Interviewer: The target is a bacterial CN hydrolase domain-containing protein.

Target sequence: MSIKQVSAYGASPPLINHGDFQFALLVCSELTNIAYRSALRGKVDALFVLEWNQDTESFNALVESAALDIHSYIIQCNDRQYGDSRIRAPHKDSWMRDIVRVKGGVEDYFVTGAIDIQTLRTFQSSHRSPDKLFKPVPDGFEIAHERKILPA

Starting minibinder: MAKVDVIEIELSEERLEKLREFSGDEESDADIFRFGIEDNGGTITIYVSLSIDPDEFYEAIVVVN

Here is the predicted structure of the unmutated complex.
Amino acid sequence: MSIKQVSAYGASPPLINHGDFQFALLVCSELTNIAYRSALRGKVDALFVLEWNQDTESFNALVESAALDIHSYIIQCNDRQYGDSRIRAPHKDSWMRDIVRVKGGVEDYFVTGAIDIQTLRTFQSSHRSPDKLFKPVPDGFEIAHERKILPA
Amino acid sequence: MAKVDVIEIELSEERLEKLREFSGDEESDADIFRFGIEDNGGTITIYVSLSIDPDEFYEAIVVVN
């Protein structure tokens, strides 16, 4: 077990690396900032969204839109009191988008799930997949160079 | 055997203020968001909880792995 500490601040959300895994963090109302979401497109494998927010309906809608528009996994973390934490994927079929979703309750809990970064990047790099697991990337999407998977 | 790493992100006071704006009567002195990552060759397992006490978080990660 190792620990990496990161201070998060500034005009745009910082990109964070753990090995090859690239991600960012948005806190609560930061998700409503279109400029932040736009800046993350193509640059992250996953976006962590932190909440302590009882307005779950409107915030859930933002997360669902952001997963497709940024085209990344989203790990949505809300307090157990308000619940509805999840891992969401930019999959084509809507029934496959919530990888895991936990309603919450009075007890503490983990949200645990797996995300497939290799397959996501392969799709975002080539735009061709017979199986069509992922929703097509949004118009104007460009995968960041450091995430791109080149042809074998 | 993959190892679970714990990532700790220190939240600035500005970001903490945004988070507290909607909080209930939750007593948390955590200005650190932490989560677990296990990398299995391009598949990443995520372990996350916003509410769990830090000591319990680390204990749970050790027991699972």
């Amino acid at each position: 077990m190792s620990i990496k500490q990161v201070s998060a601040y500034g005009a745009s959300p910082p990109l964070i690396n753990h090995g090859d895994f690239q991600f960012a963090l948005l806190v609560c109302s930061e998700l409503t900032n279109i400029a932040y979401r736009s800046a993350l497109r193509g640059k992250v494998d996953a976006l962590f969204v932190l909440e302590w927010n009882q307005d779950t309906e409107s915030f859930n809608a933002l997360v669902e839109s952001a997963a497709l528009d940024i085209h990344s996994y989203i790990i949505q973390c809300n307090d157990r009191q308000y619940g509805d934490s999840r891992i969401r994927a930019p999959h084509k079929d809507s029934w496959m988008r919530d990888i895991v979703r936990v309603k919450g309750g009075v007890e503490d809990y983990f949200v645990t799930g797996a995300i497939d970064i290799q397959t996501l990047r392969t799709f975002q790099s080539s735009h061709r997949s017979p199986d069509k697991l992922f929703k097509p990337v949004p118009d104007g999407f460009e995968i960041a160079h450091e995430r791109k998977i080149l042809p074998a | 055997m993959a190892k679970v790493d714990v990532i700790e992100i220190e939240l600035s006071e500005e970001r903490l203020e945004k988070l507290r704006e909607f909080s209930g009567d939750e007593e948390s002195d955590a200005d650190i968001f932490r989560f677990g990552i296990e990398d299995n060759g391009g598949t990443i397992t995520i372990y996350v909880s916003l509410s769990i006490d830090p000591d319990e978080f680390y204990e749970a990660i050790v027991v699972v792995n």

Designer: All structures and effects on binding here are computed predictions, not measurements.

Interviewer: What do the binder substitutions I9→Y, L19→I and S51→R do?

Designer: The variant comes out behind the start in the prediction. Y9 adds target I16, while I19 trades target L50 and E51 for C28. R51 forms a salt bridge with target D79 but sits near the like-charged R80. The binder also shifts, losing hydrogen bonds along its first strand, which may outweigh the gains.

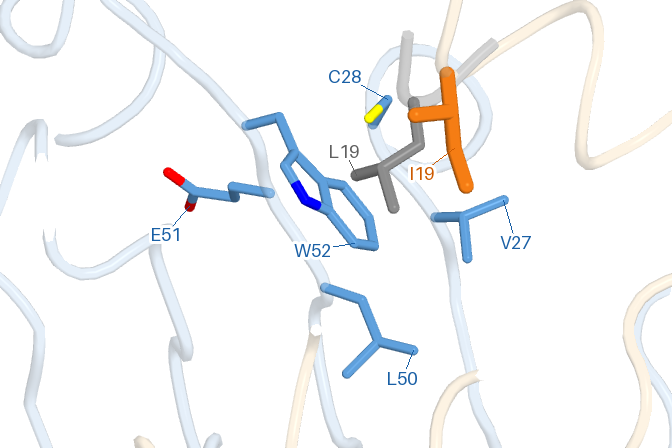
L19→I beside target V27, C28, L50, E51 and W52, with the old side chain gray, the new orange and the target blue. Throughout, dashed lines are the polar contacts of just the one model drawn; the text counts only contacts that most of the models share.

Interviewer: And I7→D, S12→L, F22→N and T45→D?

Designer: Predicted affinity is far lower, with no reliable placement of the binder. Previously I7 lay against target K4 and H18, and F22 against target C28 and N53. Making both polar may remove useful packing, though neither substitution is tested alone.

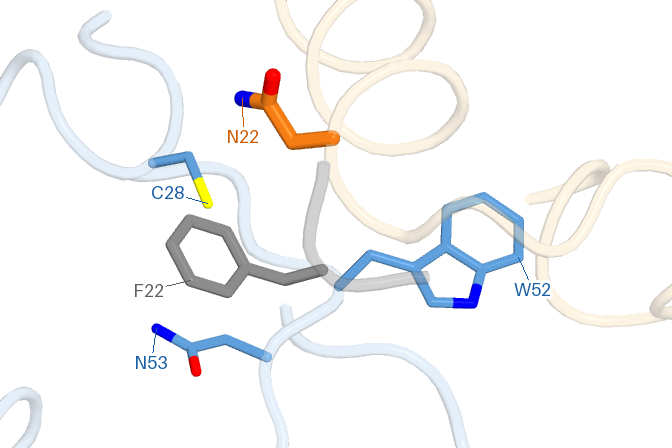
F22→N, overlaid on the earlier pose, near target C28, W52 and N53.

Interviewer: How about E10→L, I46→D and L50→H?

Designer: That underperforms badly in silico, again without a dependable pose. I46, on the third strand, nestles among target F21, F48, I75 and I115. Burying a charged aspartate there is a likely cost.

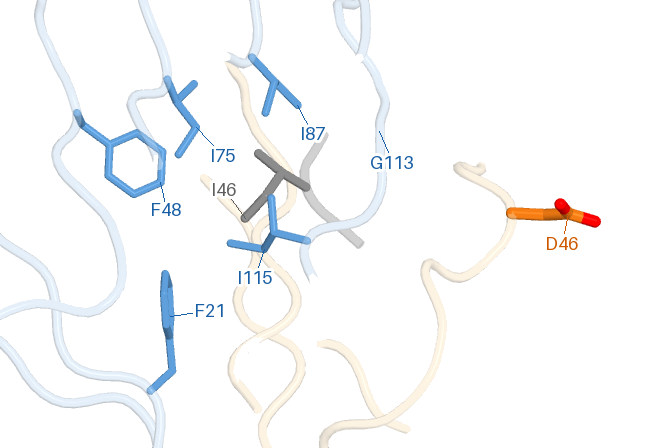
I46→D, overlaid on the earlier pose, among target F21, F48, I75 and I115.

Interviewer: What happens with E10→N, R15→Q, F35→L and I61→A?

Designer: Predicted affinity is about unchanged, so the start remains the incumbent. N10 preserves the backbone pairing, and Q15 replaces a salt bridge to target E30 with a hydrogen bond. L35 still meets target F23 and F48, while A61 lets go of target F110. Most of the chemistry survives, which may explain the tolerance.

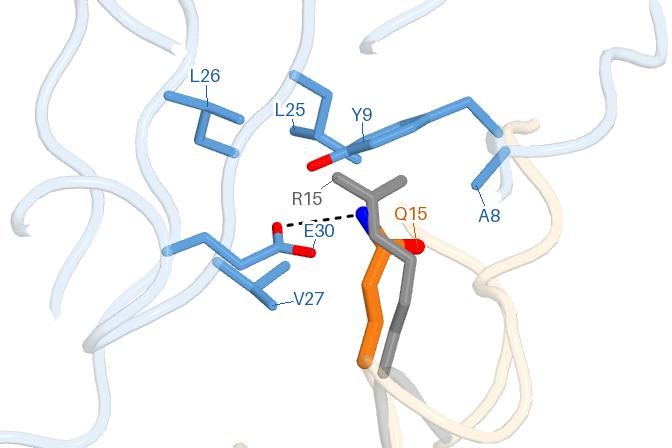
R15→Q beside target L25, V27 and E30.

Interviewer: And the trial of K18→E, F35→G and E56→D?

Designer: It is far inferior by the score, and its pose is uncertain. E18 puts a negative charge where lysine paired with target E30, and G35 removes the side chain covering target F23 and F48. Either could hurt.

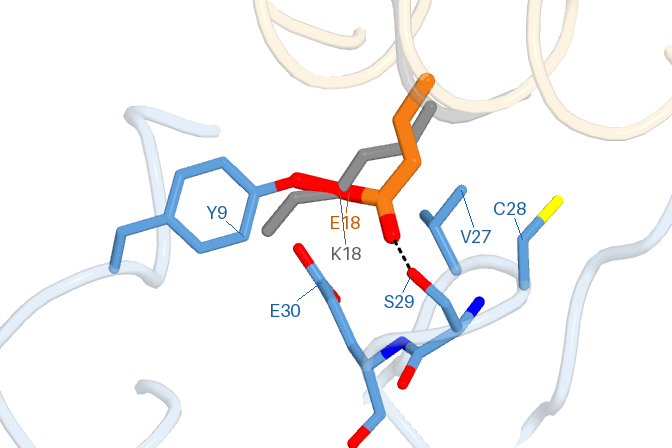
K18→E near target V27, C28, S29 and E30.

Interviewer: What about D5→E, V6→F and I52→M?

Designer: This comes out ahead in the prediction and becomes the incumbent. On the first strand, E5 keeps a hydrogen bond to target H18 but loses that to S2, and F6 reaches target I3 as well as M1. In a loop, M52 rests on target D108 and F110, where isoleucine made no lasting contact. The extra packing plausibly helps, but the credit cannot be divided.

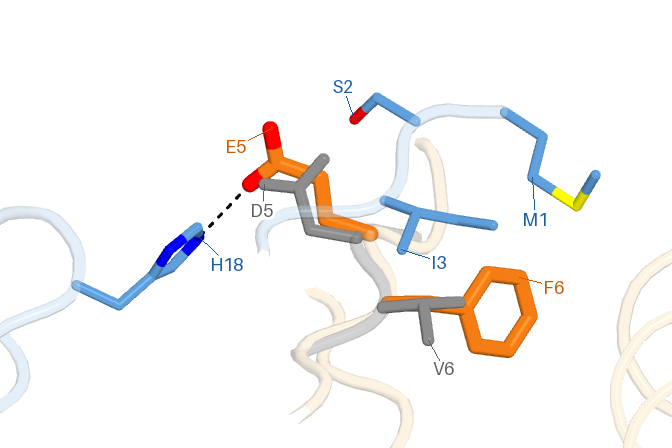
V6→F and D5→E beside target M1, S2, I3 and H18.

Interviewer: How do E5→G, F6→R, S12→A and I46→F fare?

Designer: They fall far behind the incumbent in the prediction. G5 loses target H18, and R6 gives up its packing and backbone pairing with the target's first strand. A12 gains a backbone bond to target V6, and F46 still occupies its hydrophobic patch, so I suspect the loosened first strand.

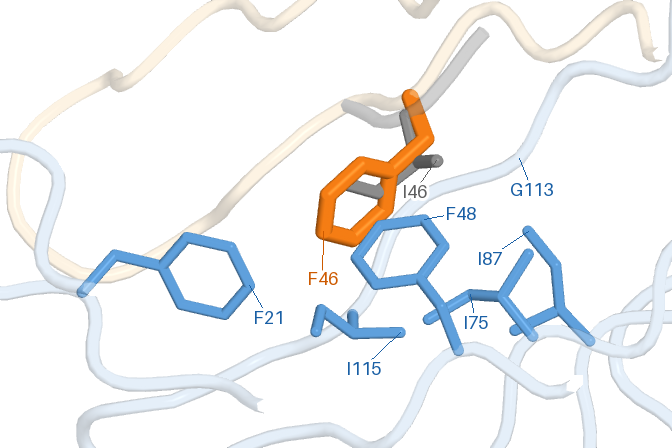
I46→F among target F21, F48, I75 and I115.

Interviewer: And R15→F, F35→N and I44→R?

Designer: Predicted affinity drops sharply, and no convincing complex emerges. F15 cannot reproduce arginine's salt bridge to target E30. N35 brings a polar group to the position facing target F23 and F48, and R44 a charge to the one facing target F21, I115 and I117. All look chemically mismatched.

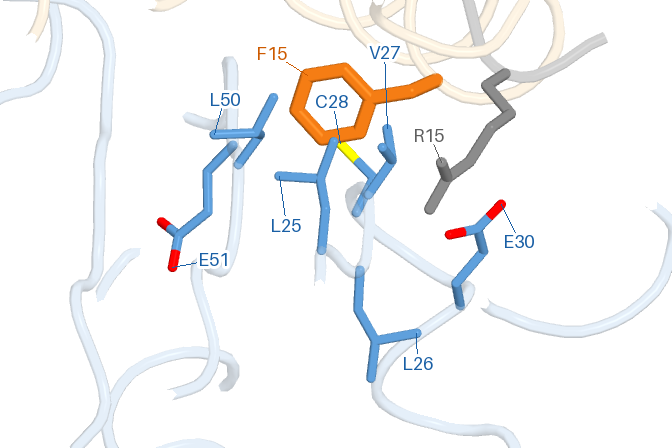
R15→F, overlaid on the earlier pose, near target L25, V27 and E30.

Interviewer: What comes of E8→D, S12→I, R15→Q and M52→A?

Designer: The variant is far inferior by the score. D8 pairs with target I3 instead of K4 and V6, and A52 loses target D108 and F110. I12 moves from target Y9 to S7 and A8, while Q15 hydrogen-bonds to target E30. The whole pose shifts, obscuring the cause, though glutamine at 15 was tolerated earlier.

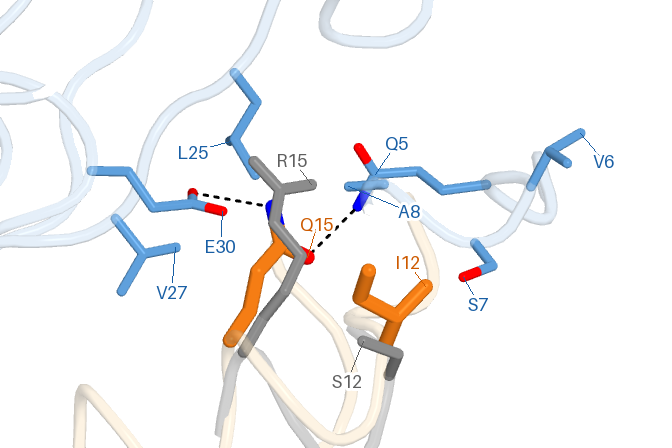
R15→Q and S12→I near target S7, A8, V27 and E30.

Interviewer: And E8→H, R15→Q, S28→I and V48→A?

Designer: Together they outperform the incumbent in silico and are carried forward. The first strand changes register, meaning it pairs with different partners: H8 bonds to the backbone of target M1 and I3 rather than K4 and V6. Q15 hydrogen-bonds to target E30 and L25, and I28 offers target W52 a more hydrophobic neighbor than serine. A48 keeps its backbone bond to target V111 but sheds valine's packing. Which change drives the gain is unresolved.

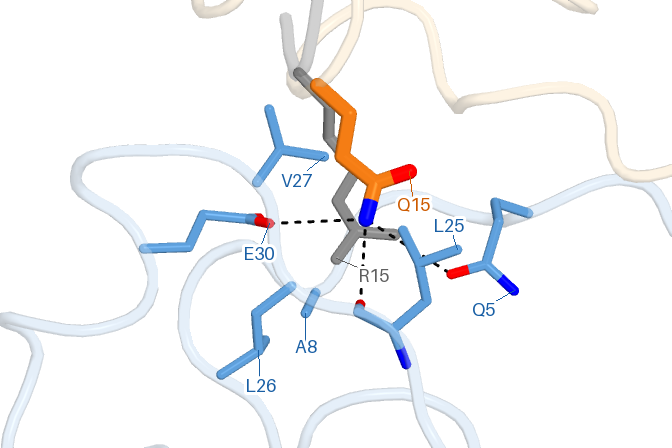
R15→Q beside target Q5, L25, V27 and E30.

Interviewer: How about S23→W, T43→Y, A48→T and S49→L?

Designer: Predicted affinity is much lower. W23 still touches target W52, Y43 gains target A114 and D116, and T48 gains target I75 and C77. L49 loses serine's hydrogen bond to the backbone of target Y109, and some contacts elsewhere disappear. These changes do not readily explain so large a drop.

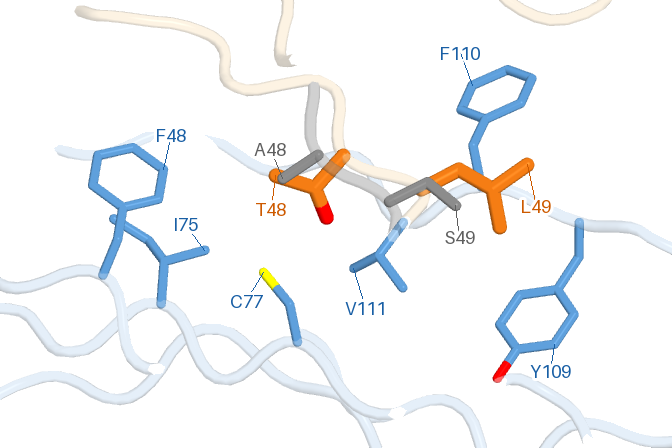
A48→T and S49→L near target I75, C77, Y109, F110 and V111.

Interviewer: What do H8→M, Q15→W, F22→Y and F57→V give?

Designer: A design far behind in the prediction. With M8, the first strand changes register again, and V57 only grazes target F110, which phenylalanine covered. W15 and Y22 hydrogen-bond to target E30 and N53 respectively, apparently without compensating.

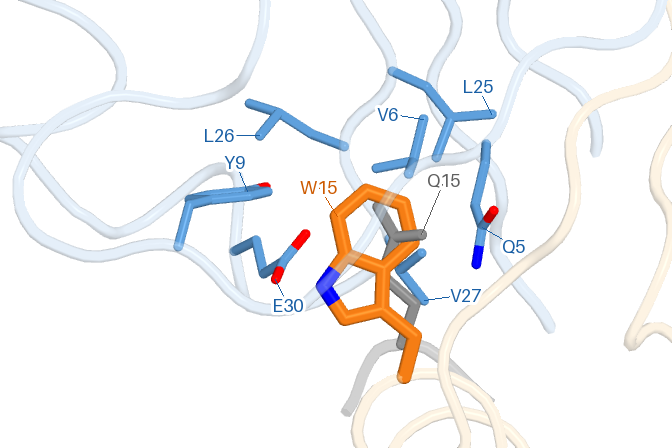
Q15→W beside target Q5, L25, V27 and E30.

Interviewer: And E10→K, I32→D, F35→Y and L50→A?

Designer: They underperform heavily in silico. D32 and A50 both lose target W52, and A50 also leaves the target's L50 and D79. Y35 loses target F23, while K10 changes backbone partners. Thinner hydrophobic coverage is a plausible cause.

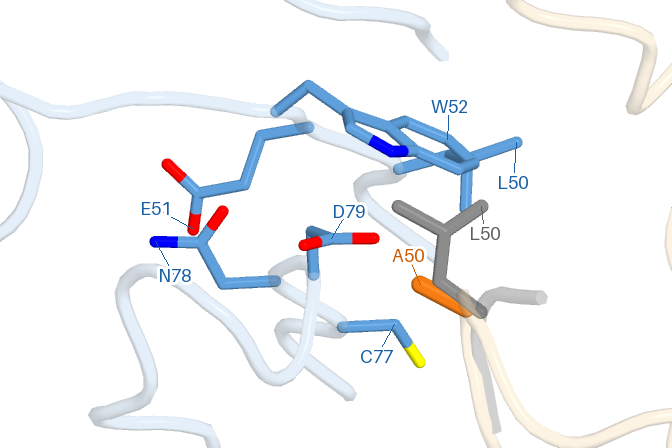
Binder L50→A near target L50, W52, C77, N78 and D79.

Interviewer: How does the trial of I7→V, H8→Q, F57→N and I61→R go?

Designer: It is inferior by the score. V7 exchanges target M1 for K4, and Q8 also moves its backbone pairing to target K4. On the second helix, N57 and R61 both lose target F110, suggesting that this ring prefers nonpolar company, although losing the contact from 61 was tolerated before.

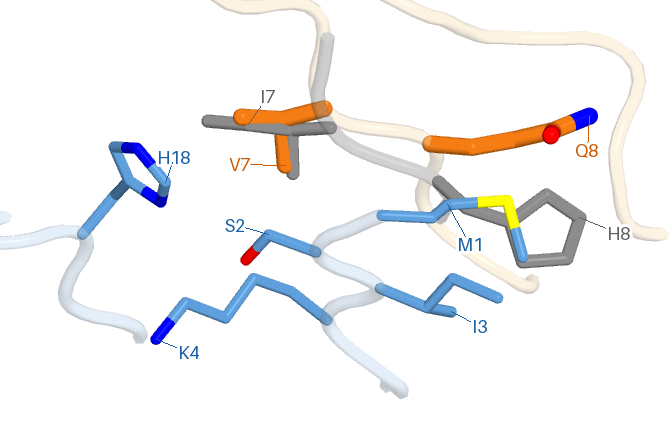
H8→Q and I7→V beside target M1, I3, K4 and H18.

Interviewer: What about T43→V, I44→L and M52→V?

Designer: Predicted affinity is lower. V43 gains target D116, and L44 retains isoleucine's partners, target F21, I115 and I117. The shorter V52 keeps target D108 but no longer reaches F110, which may be the cost.

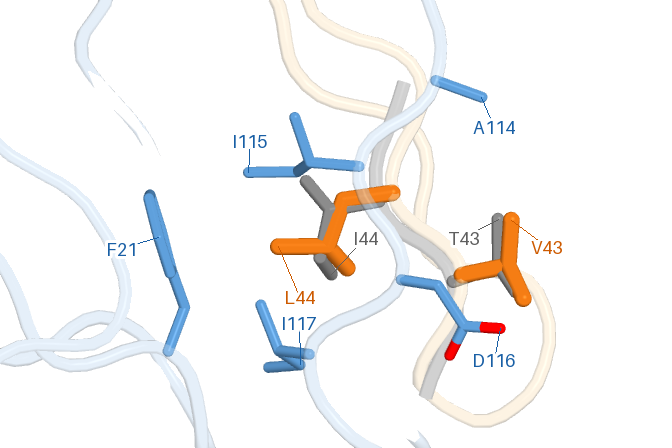
I44→L and T43→V near target F21, I115, D116 and I117.

Interviewer: And E5→P, E10→R, Q15→F and F33→W?

Designer: That lands far behind in the prediction, with no trustworthy pose. Proline tends to disrupt strands and cannot replace E5's hydrogen bond to target H18. F15 lacks the amide that bonded to target E30, and W33 may crowd the site at target L25, F48 and L50.

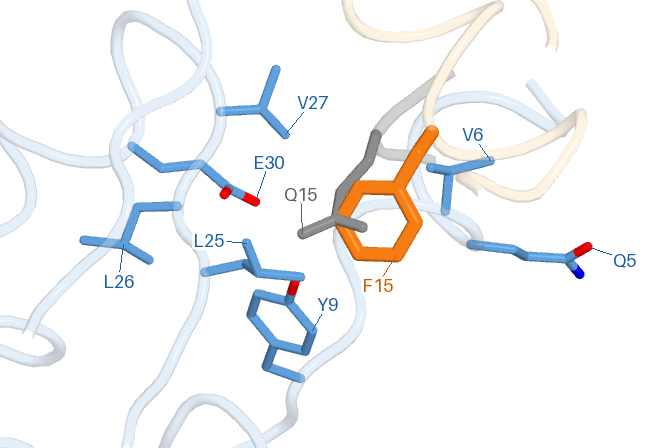
Q15→F near target Q5, L25, V27 and E30.

Interviewer: How do E10→K, F33→L and T43→V compare?

Designer: They are about level by the score, so the incumbent stays. K10 pairs with target K4 and V6 instead of I3 and Q5. L33 loses target L25 but keeps F48 and L50, and V43 touches target D116. This suggests that E10→K and T43→V were not the main trouble in their earlier trials.

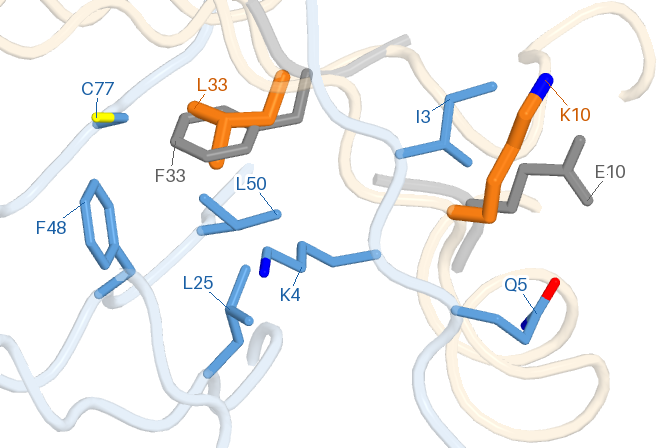
E10→K and F33→L near target I3, K4, Q5, L25, F48 and L50.

Interviewer: What happens with F35→I, I44→L and M52→V?

Designer: The variant underperforms in silico. I35 and L44 keep their predecessors' partners, whereas V52 touches target D108 and Y109 but again misses F110. I44→L and M52→V have now lost together twice, so either could be responsible.

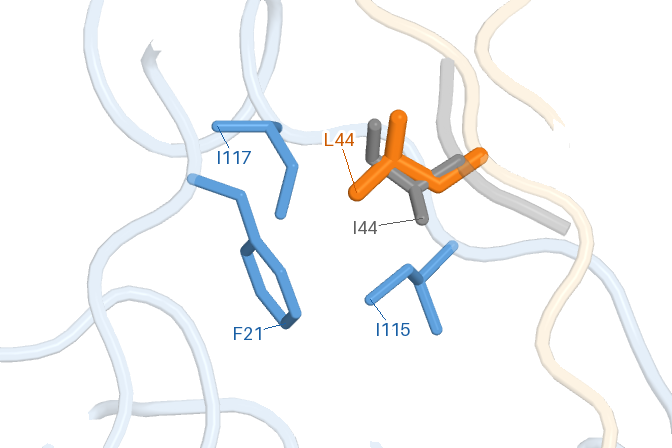
I44→L among target F21, I115 and I117.

Interviewer: And H8→N, F35→I, S51→G and M52→V?

Designer: These come out behind in the prediction. N8 and I35 preserve the existing contacts, but G51 loses a hydrogen bond to target D79 and most of its contact with W52. V52 once more misses target F110, and binder Q15 loses its hydrogen bonds. Several losses may be adding up.

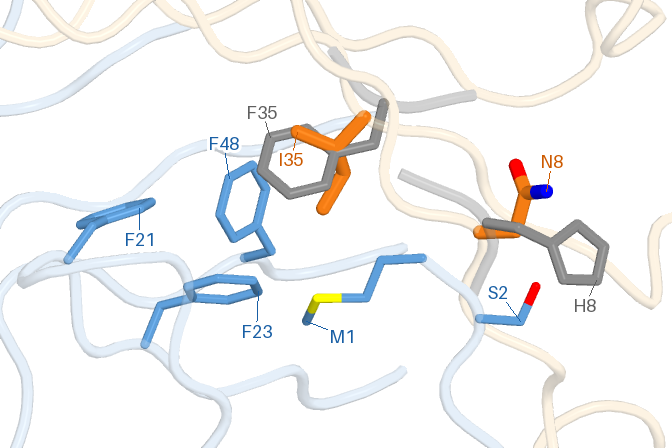
H8→N and F35→I near target M1, S2, F23 and F48.

Interviewer: Which design is best overall?

Designer: The one carrying D5→E, V6→F and I52→M, followed by E8→H, R15→Q, S28→I and V48→A. Its predicted affinity is far higher than the start's, and its interface is modelled with confidence.

Final sequence: MAKVEFIHIELSEEQLEKLREFSGDEEIDADIFRFGIEDNGGTITIYASLSMDPDEFYEAIVVVN

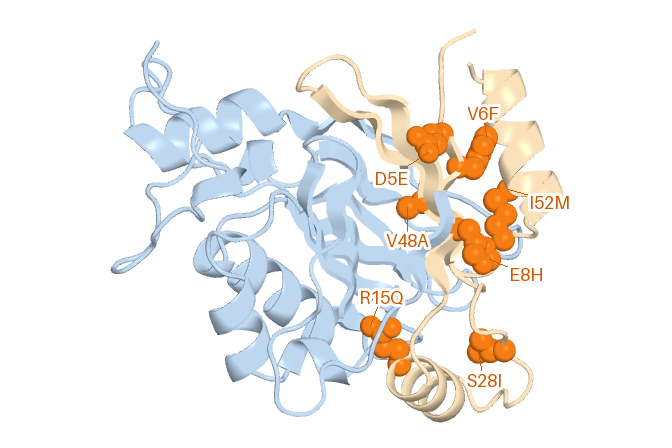
The final complex, with the target pale blue, the binder pale orange and side chains that differ from the start as orange spheres.

Interviewer: What does this target want from a binder?

Designer: The predictions favor backbone pairing along two edges with a hydrophobic surface between them. The binder's first strand pairs with the target's N-terminal residues, in a register that can vary, while binder positions 44, 46 and 48 pair with target I115, G113 and V111. Binder F33, F35, I44 and I46 cover the patch around target F21, F23 and F48. Leucine appears tolerable at 33 and 35.

Around that core, they favor nonpolar side chains at binder 19, 28, 32 and 50 against target W52, and methionine at 52 and phenylalanine at 57 against target F110. Hydrogen bonding suits other binder sites: glutamine or arginine at 15 for target E30, and serines at 49 and 51 for target Y109 and D79.

They disfavor designs with charges at binder 44 or 46, glycine or polar groups at 35, aromatics at 15, or shorter side chains at 52 and 57. Every substitution came with others, so these preferences are inferred from combinations.